# Recognising the strand face of a CesT family chaperone with a minibinder

## The target surface and the starting design

The target is a CesT family type III secretion system chaperone from Chlamydiia. The binder covers a broad face of it built mainly from β-strands, bordered by a loop on one side and by helical residues on the other. Structures and binding outcomes alike are computed from models, not measured in the laboratory.

Target sequence: MDRFQELLWDLGELLELPLHVDKNHACRILLDEKLSIHMEMVEERDALLLAAFLAEIPPGRFRENVLRESLKVNATHHTFGTLAYIEKINTLVMHRYIPAATLTGEKLAEILEGFIVEADQWREAIQNGQAAPSEYLKTHGGQPSPYSIPPQRP

Starting binder sequence: RVIRQDDELEDDEEYNRAINALKRVLNGGVLSDDDTVILFYGVPDDDDDDDDIVYYLAIITAEGTEIIRIQ

Predicted structure:
Amino acid sequence: MDRFQELLWDLGELLELPLHVDKNHACRILLDEKLSIHMEMVEERDALLLAAFLAEIPPGRFRENVLRESLKVNATHHTFGTLAYIEKINTLVMHRYIPAATLTGEKLAEILEGFIVEADQWREAIQNGQAAPSEYLKTHGGQPSPYSIPPQRP
Amino acid sequence: RVIRQDDELEDDEEYNRAINALKRVLNGGVLSDDDTVILFYGVPDDDDDDDDIVYYLAIITAEGTEIIRIQ
Repeated sequence: MDRFQELLWDLGELLELPLHVDKNHACRILLDEKLSIHMEMVEERDALLLAAFLAEIPPGRFRENVLRESLKVNATHHTFGTLAYIEKINTLVMHRYIPAATLTGEKLAEILEGFIVEADQWREAIQNGQAAPSEYLKTHGGQPSPYSIPPQRP
Repeated sequence: RVIRQDDELEDDEEYNRAINALKRVLNGGVLSDDDTVILFYGVPDDDDDDDDIVYYLAIITAEGTEIIRIQ
């Protein structure tokens, strides 16, 4: 039994949900039929990949705003996951590598809980037409730029 | 709250391609011709006492990585 199978066994015990490694060497869970979380041990990194496909983003001004707010959040907040954009599928994703050497089922469950909460907040915000979860739109007084992406040269 | 393992994505070529593209970018590799991944990050400007953030886009394609400083 490899370490990913053992990790999923321990996690599954904590979640009261038997988990198995699929034919693609990953484990994918679905929450409330809405949020898919991908787990995969990446041996060349000695780390577990967490990834969530948060939302497809309608093109135009809203997409630019979502990408701008994602950039700001990645740069300025402690988060359980890092935001990225996959252009071909027009999808905002959240990802994280977790070092495998000391990873336990309990540690993974803790990280996963926070990862899921943040991922679901982004999914819901975008579905409601918000460029980011409302808590990330709170700034102290000052002059935050209404445009996060500076003008590009012609 | 309903949590289940989702076996339907095992055969979804678009999903698997997207995951592989993400993995390849995060491991420092290059992508196939049709894939583009954009990473967002900012680095605090350590040399100033301001809270300035320098923003970067990393645009990863089959030709390699283009890093664009924004600000």

Much of this target surface is greasy. I29, L30 and L31 lie along one strand, F53 and L49 line the middle, and L83, Y85 and I86 lie towards the far side, near L67 and L71 of a helix. Charged residues punctuate it: K23, E33, E40 and K88.

The 71-residue binder meets this face with several elements. Its first strand (I3, R4, Q5) runs beside the target strand containing L30, with backbone hydrogen bonds between the two. Its first helix lays Y15, A18, I19 and L22 over target residues such as H38, F53 and H95, while binder K23 forms a salt bridge with target E40. Its second strand pairs through the backbone of I38 with target Y85 and places F40 among L67, S70, L71 and L83. This design is the first parent; each variant below is compared with the parent current at that point.

## R4I + Q71I

The first variant combines R4I, in the first binder strand, with Q71I, at the chain's end. Predicted binding is essentially unchanged, and the parent stays as it is. In the parent, R4 packs against target L30 and forms a salt bridge with target E33. I4 keeps the packing and the backbone hydrogen bond to L30 but has no charge to offer E33. Residue 71 has no steady target contact in either form. The greasy isoleucine perhaps makes up for the lost charge pair by suiting L30.

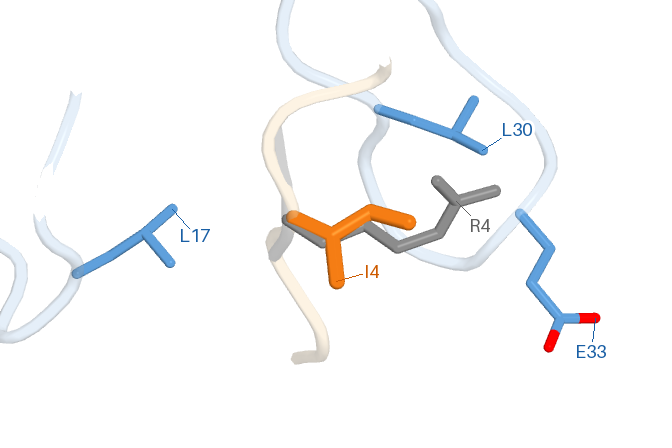
Close-up of R4I, with the old side chain in gray, the new one in orange and target residues L17, L30 and E33 in blue. Here and below, any dashes link polar atoms that lie close in one sampled model; a bond that most other predictions lack is treated as absent in the text.

## E10K + A18I

Here E10K changes a loop residue and A18I a residue on the first helix. The variant is expected to be a weaker binder, so neither substitution is kept. In the parent, E10 sits near target D22, a like charge, and also packs on target K23. A18 is a small residue against target F53. The model does not settle on a binding arrangement for the variant, so the new contacts cannot be read. Isoleucine is bulkier than alanine and may crowd the helix against F53, but the effect of E10K cannot be separated from it.

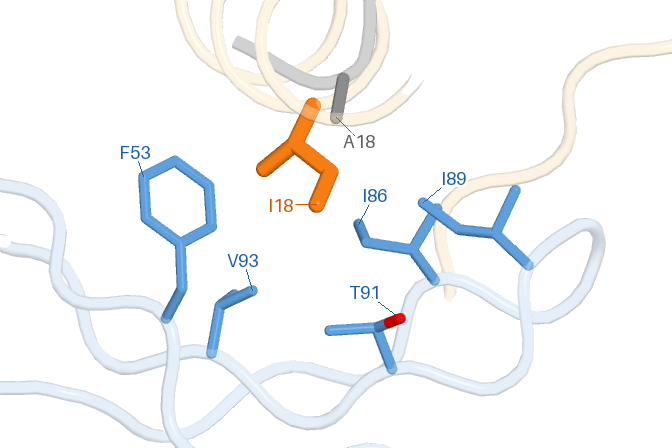
Close-up of A18I, with target residues F53, I86, I89, T91 and V93.

## R4Q + K23L

R4Q returns to the first strand, and K23L alters the first helix. Predicted binding is weaker than the parent's, and both original residues remain. R4 and K23 form salt bridges with target E33 and E40 respectively, and each substitution removes the positive charge. No reliable pose emerges to show what replaces these contacts. Since R4I also gives up its charge without a predicted penalty, the loss opposite E40 is the likelier problem, though the pairing of the two substitutions leaves this unproven.

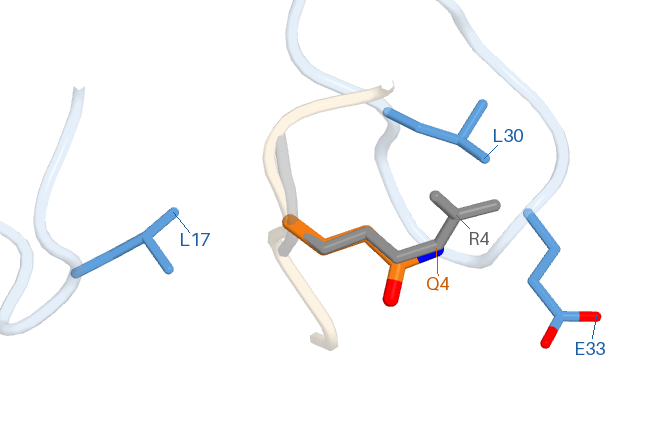
Close-up of R4Q, with target residues L17, L30 and E33.

## Q5T + T36R

This variant joins Q5T in the first strand to T36R in the loop before the second strand. It is expected to be a weaker binder, and the parent is retained. The parent's Q5 packs on target L19, H20 and C27 and hydrogen-bonds to H20, while T36 pairs through its backbone with target E87. The predicted pose is too uncertain to show the fate of either set of contacts. Threonine is shorter than glutamine and may not reach H20 as well; whether the large, charged R36 also contributes is unknown.

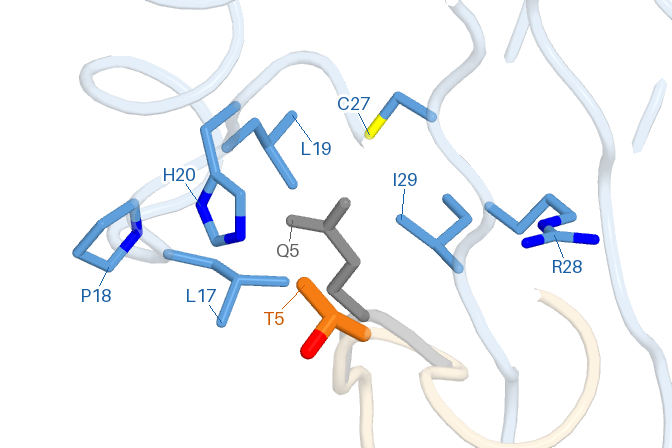
Close-up of Q5T, with target residues L17, P18, L19, H20, C27, R28 and I29.

## Q5E + I70V

Q5E places an acid at the same strand position, and I70V trims a residue in the loop near the chain's end. Predicted binding is much stronger, and both substitutions are carried forward into a new parent. E5 still packs on target L19 and H20 and keeps its hydrogen bonds to H20, although the packing on C27 disappears. V70 now touches target L71, which I70 does not steadily do. The neighbouring binder residue D6 also gains contacts with target R28, L30 and S36. A negative charge may suit the histidine better than a neutral amide does, but the improvement belongs to the pair, not demonstrably to E5 alone.

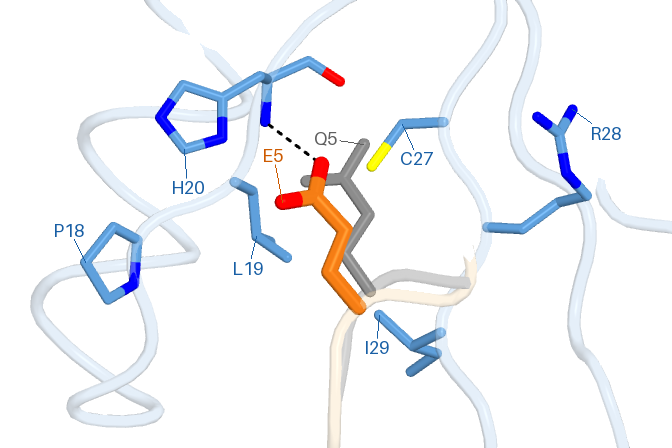
Close-up of Q5E, with target residues P18, L19, H20, C27, R28 and I29.

## I19M + D35F

I19M sits on the inward side of the first helix, and D35F lies in the loop leading to the second strand. The variant is expected to be a stronger binder, by a clear margin, and it becomes the parent with both substitutions. M19 keeps the packing of I19 on target H38 and F53 and extends it to A51. D35 only brushes target K88, whereas F35 packs on both I86 and K88. Elsewhere, binder R1 forms a salt bridge with target E113, and R17 moves away from the like-charged K88. Exchanging an acid for a large greasy ring plausibly suits I86, though the share owed to M19 is unresolved.

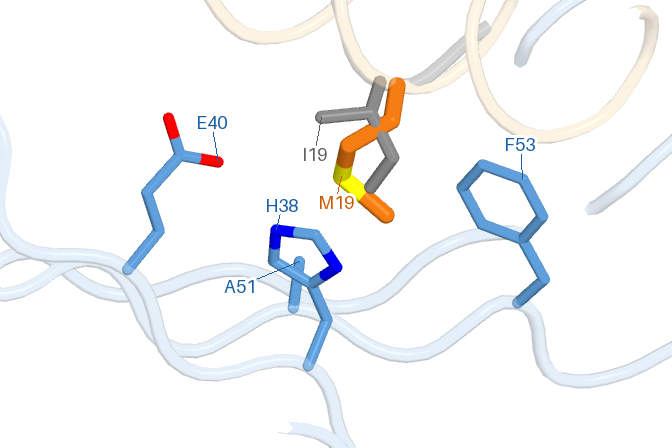
Close-up of I19M, with target residues H38, E40, A51 and F53.

## V2R + A58I

V2R changes the loop at the start of the binder, and A58I a residue in its third strand. Predicted binding is weaker, so V2 and A58 stay. The contacts do not explain this. Residue 2 bonds to target D32 through its backbone in both versions, and residue 58 has no steady target contact before or after. An arginine near an aspartate might look favourable on charge alone, yet no new side-chain contact appears.

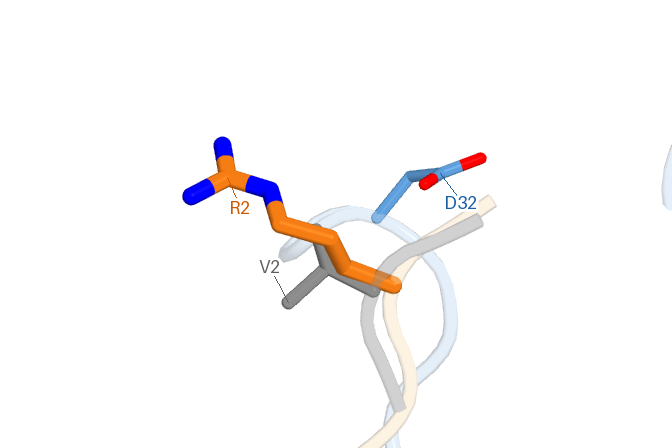
Close-up of V2R, with target residue D32.

## L26M + L39Y

L26M lies towards the end of the first helix, and L39Y in the second strand. Predicted binding falls sharply, and neither substitution enters the parent. M26 preserves the contacts of L26 with target R45, H95 and Y97 and adds packing on L49. Y39 gains packing on target T82 and H95, where L39 makes only a glancing approach to A84. At the same time, the adjacent binder residue F40 loses its packing on L83, A84 and Y85. The bulk of the new tyrosine may disturb F40, which would outweigh the added contacts.

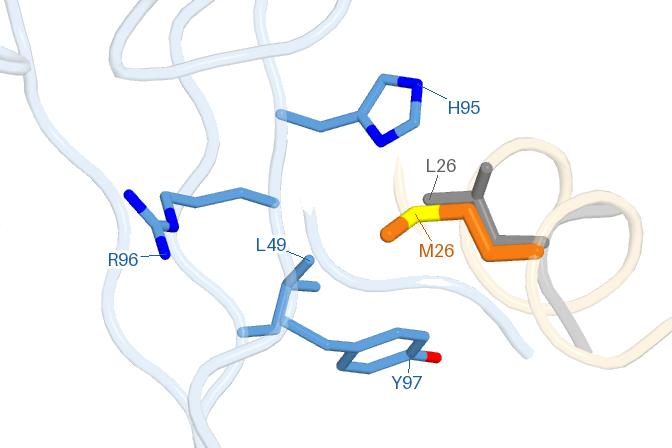
Close-up of L26M, with target residues L49, H95, R96 and Y97.

## E14L + Y41N

E14L replaces an acid on the first helix, and Y41N an aromatic residue in the second strand. This variant is expected to be a much weaker binder, and the parent is unchanged. L14 packs on target I89 just as E14 does. Y41 only grazes target L71 and A75, and N41 keeps no more than a faint approach to L71. The salt bridge between binder R1 and target E113 also disappears, as does a hydrogen bond from binder T36 to target E87. These losses lie away from the substituted residues, and the contacts do not show which substitution brings them about.

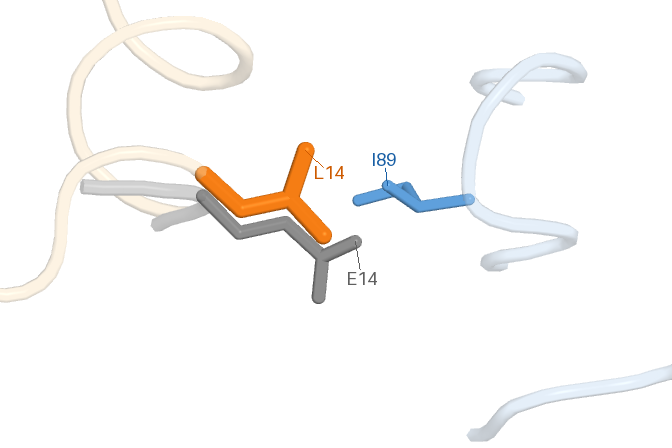
Close-up of E14L, with target residue I89.

## F40L + Q71N

F40L shortens the second strand's main greasy side chain, and Q71N again changes the end of the chain. Predicted binding is about level with the parent's, so F40 and Q71 are kept. L40 retains packing on target S70 and L71 and the backbone hydrogen bond to N74, but gives up packing on L67, N74, L83, A84 and Y85. Residue 71 remains without a steady target contact. Leucine is still greasy, which may be enough to hold this patch despite its smaller reach.

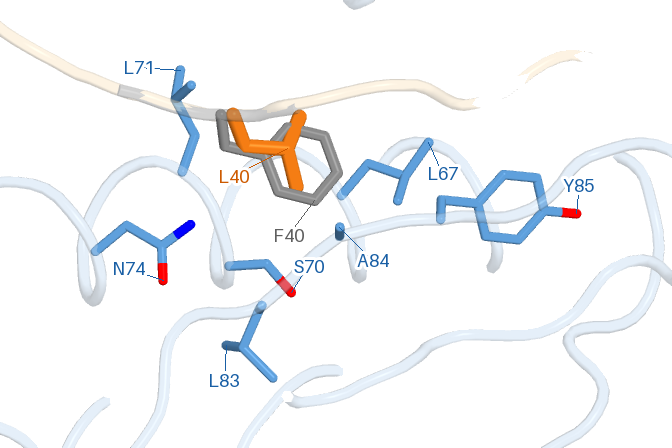
Close-up of F40L, with target residues L67, S70, L71, N74, L83, A84 and Y85.

## M19F + F35V

M19F puts a ring on the first helix, and F35V removes one from the loop. The variant is expected to bind far more weakly, and M19 and F35 both remain. In the parent, M19 packs on target H38, A51 and F53, and F35 on I86 and K88. The variant's placement is too uncertain for its contacts to be compared. Valine is smaller than phenylalanine and could cover I86 less fully, but the rigid ring at position 19 may equally be at fault.

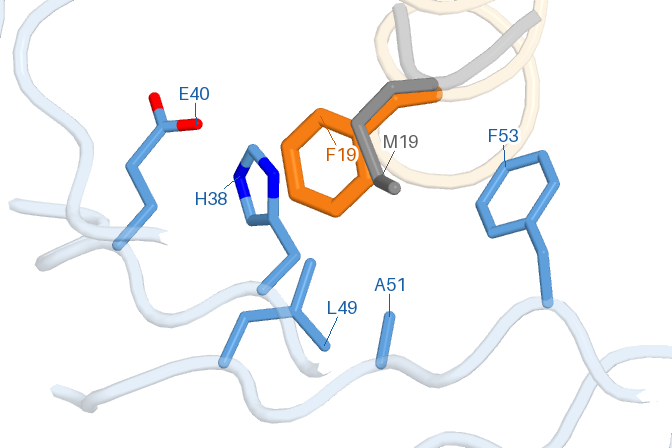
Close-up of M19F, with target residues H38, E40, L49, A51 and F53.

## F35T + Y41W

F35T puts a small polar residue in the loop, while Y41W enlarges the aromatic residue in the second strand. Predicted binding is much weaker, and the parent holds. T35 merely skims target I86 and K88, where F35 packs on both. W41 gains no firm contact and loses the slight approach to A75, while F40 no longer packs on target Y85. The loss of greasy surface at position 35 offers a plausible reason, with the influence of W41 left open.

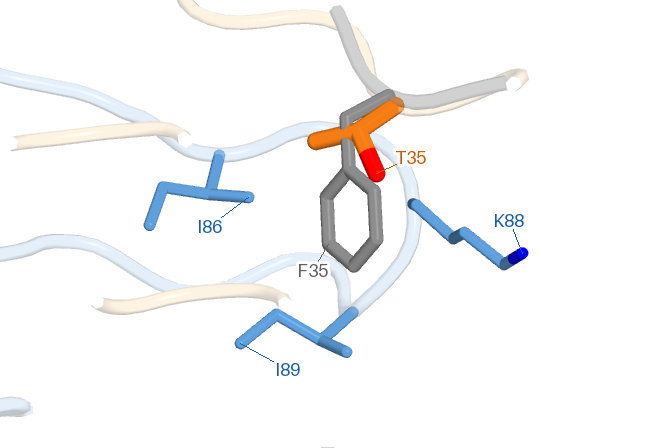
Close-up of F35T, with target residues I86, K88 and I89.

## E5Q + F35D

E5Q and F35D restore the starting residues at two positions while M19 and V70 stay in place. The result is expected to be a much weaker binder, so E5 and F35 are retained. Q5 recovers packing on target C27 and still hydrogen-bonds to the backbone of H20, but its other hydrogen bond to H20 is gone. D35 loses the packing on I86 and K88, and binder R17 again lies close to the like-charged K88. Binder D6 also loses its hydrogen bond to target S36. M19 and V70 therefore do not appear sufficient to preserve the earlier gains, although the separate shares of E5 and F35 remain unknown.

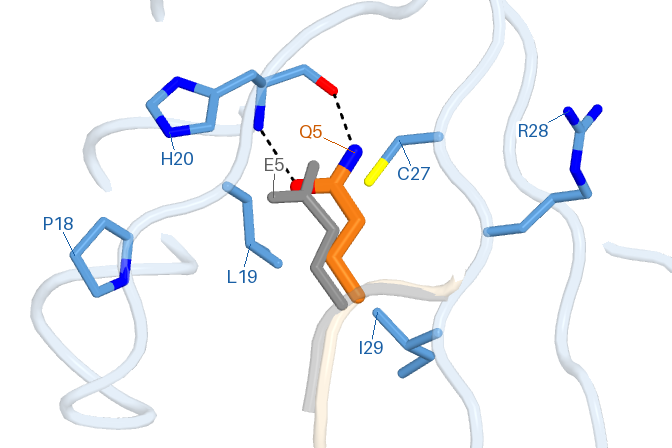
Close-up of E5Q, with target residues P18, L19, H20, C27, R28 and I29.

## N27A + F40V

N27A trims the end of the first helix, and F40V trims the second strand. A large drop in binding is predicted, and both parent residues stay. N27 hydrogen-bonds to target R45 and Y97 and packs on R45; A27 keeps only a backbone hydrogen bond to R45. V40 packs on L71 alone, without the wider coverage of F40. Alanine lacks a polar side chain and valine is smaller even than the tolerated leucine, so either loss could contribute.

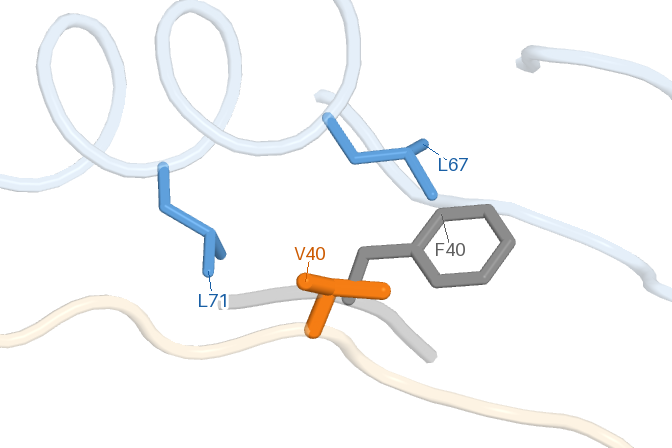
Close-up of F40V, with the old binder laid onto the new pose and target residues L67 and L71.

## I38N + D51T

I38N introduces a polar side chain in the second strand, and D51T changes a loop residue. The variant is expected to be a far weaker binder, and the parent is kept. I38 packs on target Y85 and pairs with it through the backbone, while D51 has no steady target contact. The model gives no dependable arrangement for the variant. Asparagine is a poor replacement for a greasy side chain against Y85, which makes I38N the likelier cause, but D51T is not tested apart from it.

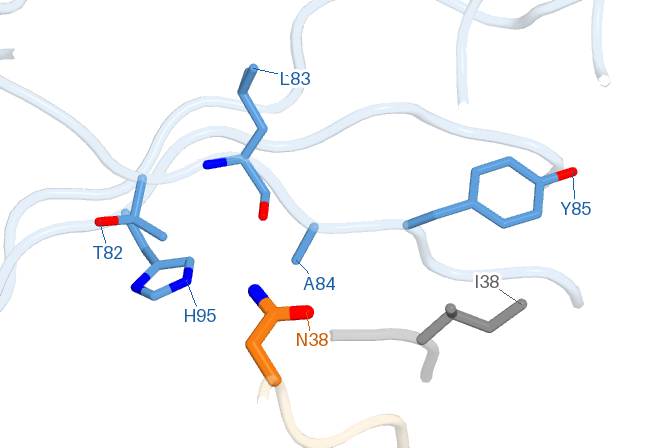
Close-up of I38N, with the variant laid onto the earlier design's pose and target residues T82, L83, A84, Y85 and H95.

## L9F + D51A

L9F enlarges a loop residue near the first helix, and D51A changes the same distant loop position as before. Predicted binding is weaker, and neither substitution is adopted. F9 still packs on target R28, adds packing on S36 and makes a backbone hydrogen bond to R28. Residue 51 has no steady target contact in either form. The listed contacts improve while the prediction worsens, so they do not explain the outcome.

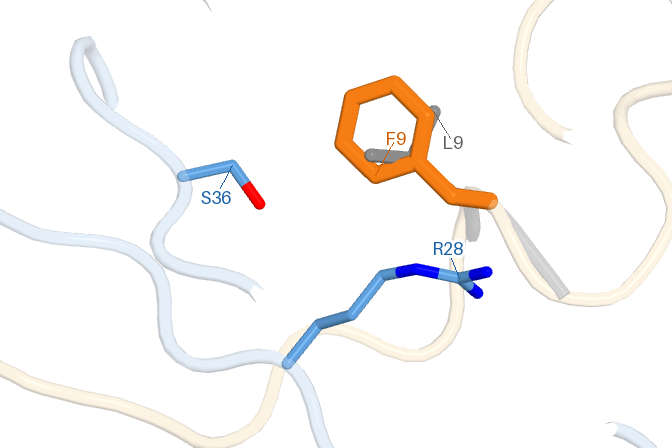
Close-up of L9F, with target residues R28 and S36.

## N27R + L39V

N27R adds a positive charge at the end of the first helix, and L39V shortens a side chain in the second strand. Predicted binding is much weaker, and the parent keeps N27 and L39. N27 hydrogen-bonds to target R45 and Y97, whereas L39 makes only a marginal approach to A84. The variant has no trustworthy pose. An arginine would bring like charge towards R45, a reasonable source of trouble, though L39V may also play a part.

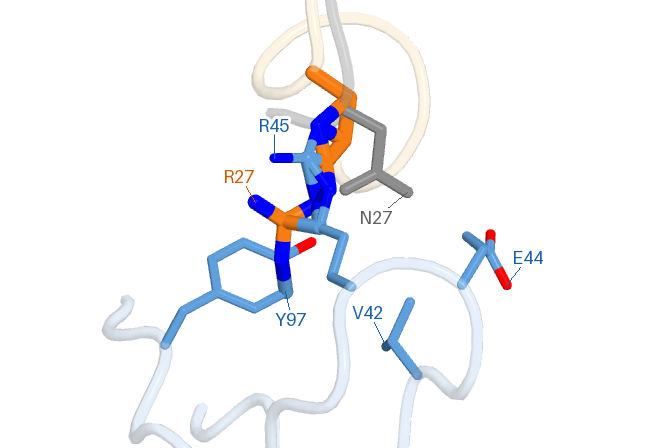
Close-up of N27R, with target residues V42, E44, R45 and Y97.

## The resulting design

The overall best design is the parent carrying Q5E, I70V, I19M and D35F. It is predicted to bind much more strongly than the starting design, with a confident modelled interface.

Final binder sequence: RVIREDDELEDDEEYNRAMNALKRVLNGGVLSDDFTVILFYGVPDDDDDDDDIVYYLAIITAEGTEIIRVQ

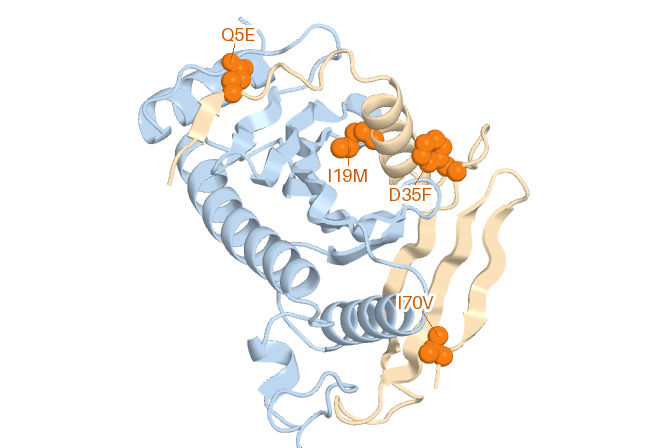
The whole final complex, with the target in pale blue, the binder in pale orange and the side chains that differ from the start as orange spheres.

## What this target wants from a binder

The predictions favor a binder that pairs its strands with the target's backbone at L30 and Y85 and fills the greasy surface between them. Position 5 favors a side chain that reaches H20. Glutamate appears in the best design, while threonine and a return to glutamine accompany weaker predictions, always alongside another substitution.

On the helix, position 19 favors a flexible greasy residue over H38, A51 and F53, and position 18 a small one beside F53. Lysine at position 23 suits the acidic E40, and asparagine at position 27 suits R45 and Y97. The alternatives tried at these positions fare worse, but none is tested alone.

Position 35 favors a large greasy ring against I86 and K88; valine, threonine and aspartate all appear in much weaker variants. Position 38 favors a greasy residue beside Y85. Position 40 favors phenylalanine or leucine near L71, with valine doubtful. Position 4 is more forgiving, since isoleucine can stand in for arginine, although glutamine appears in a weaker variant.

The predictions advise against polar replacements in the greasy patches, added positive charge near R45 and extra bulk beside F40. They also urge caution about counting contacts: V2R and L9F keep or extend theirs, yet both belong to variants predicted to bind less well.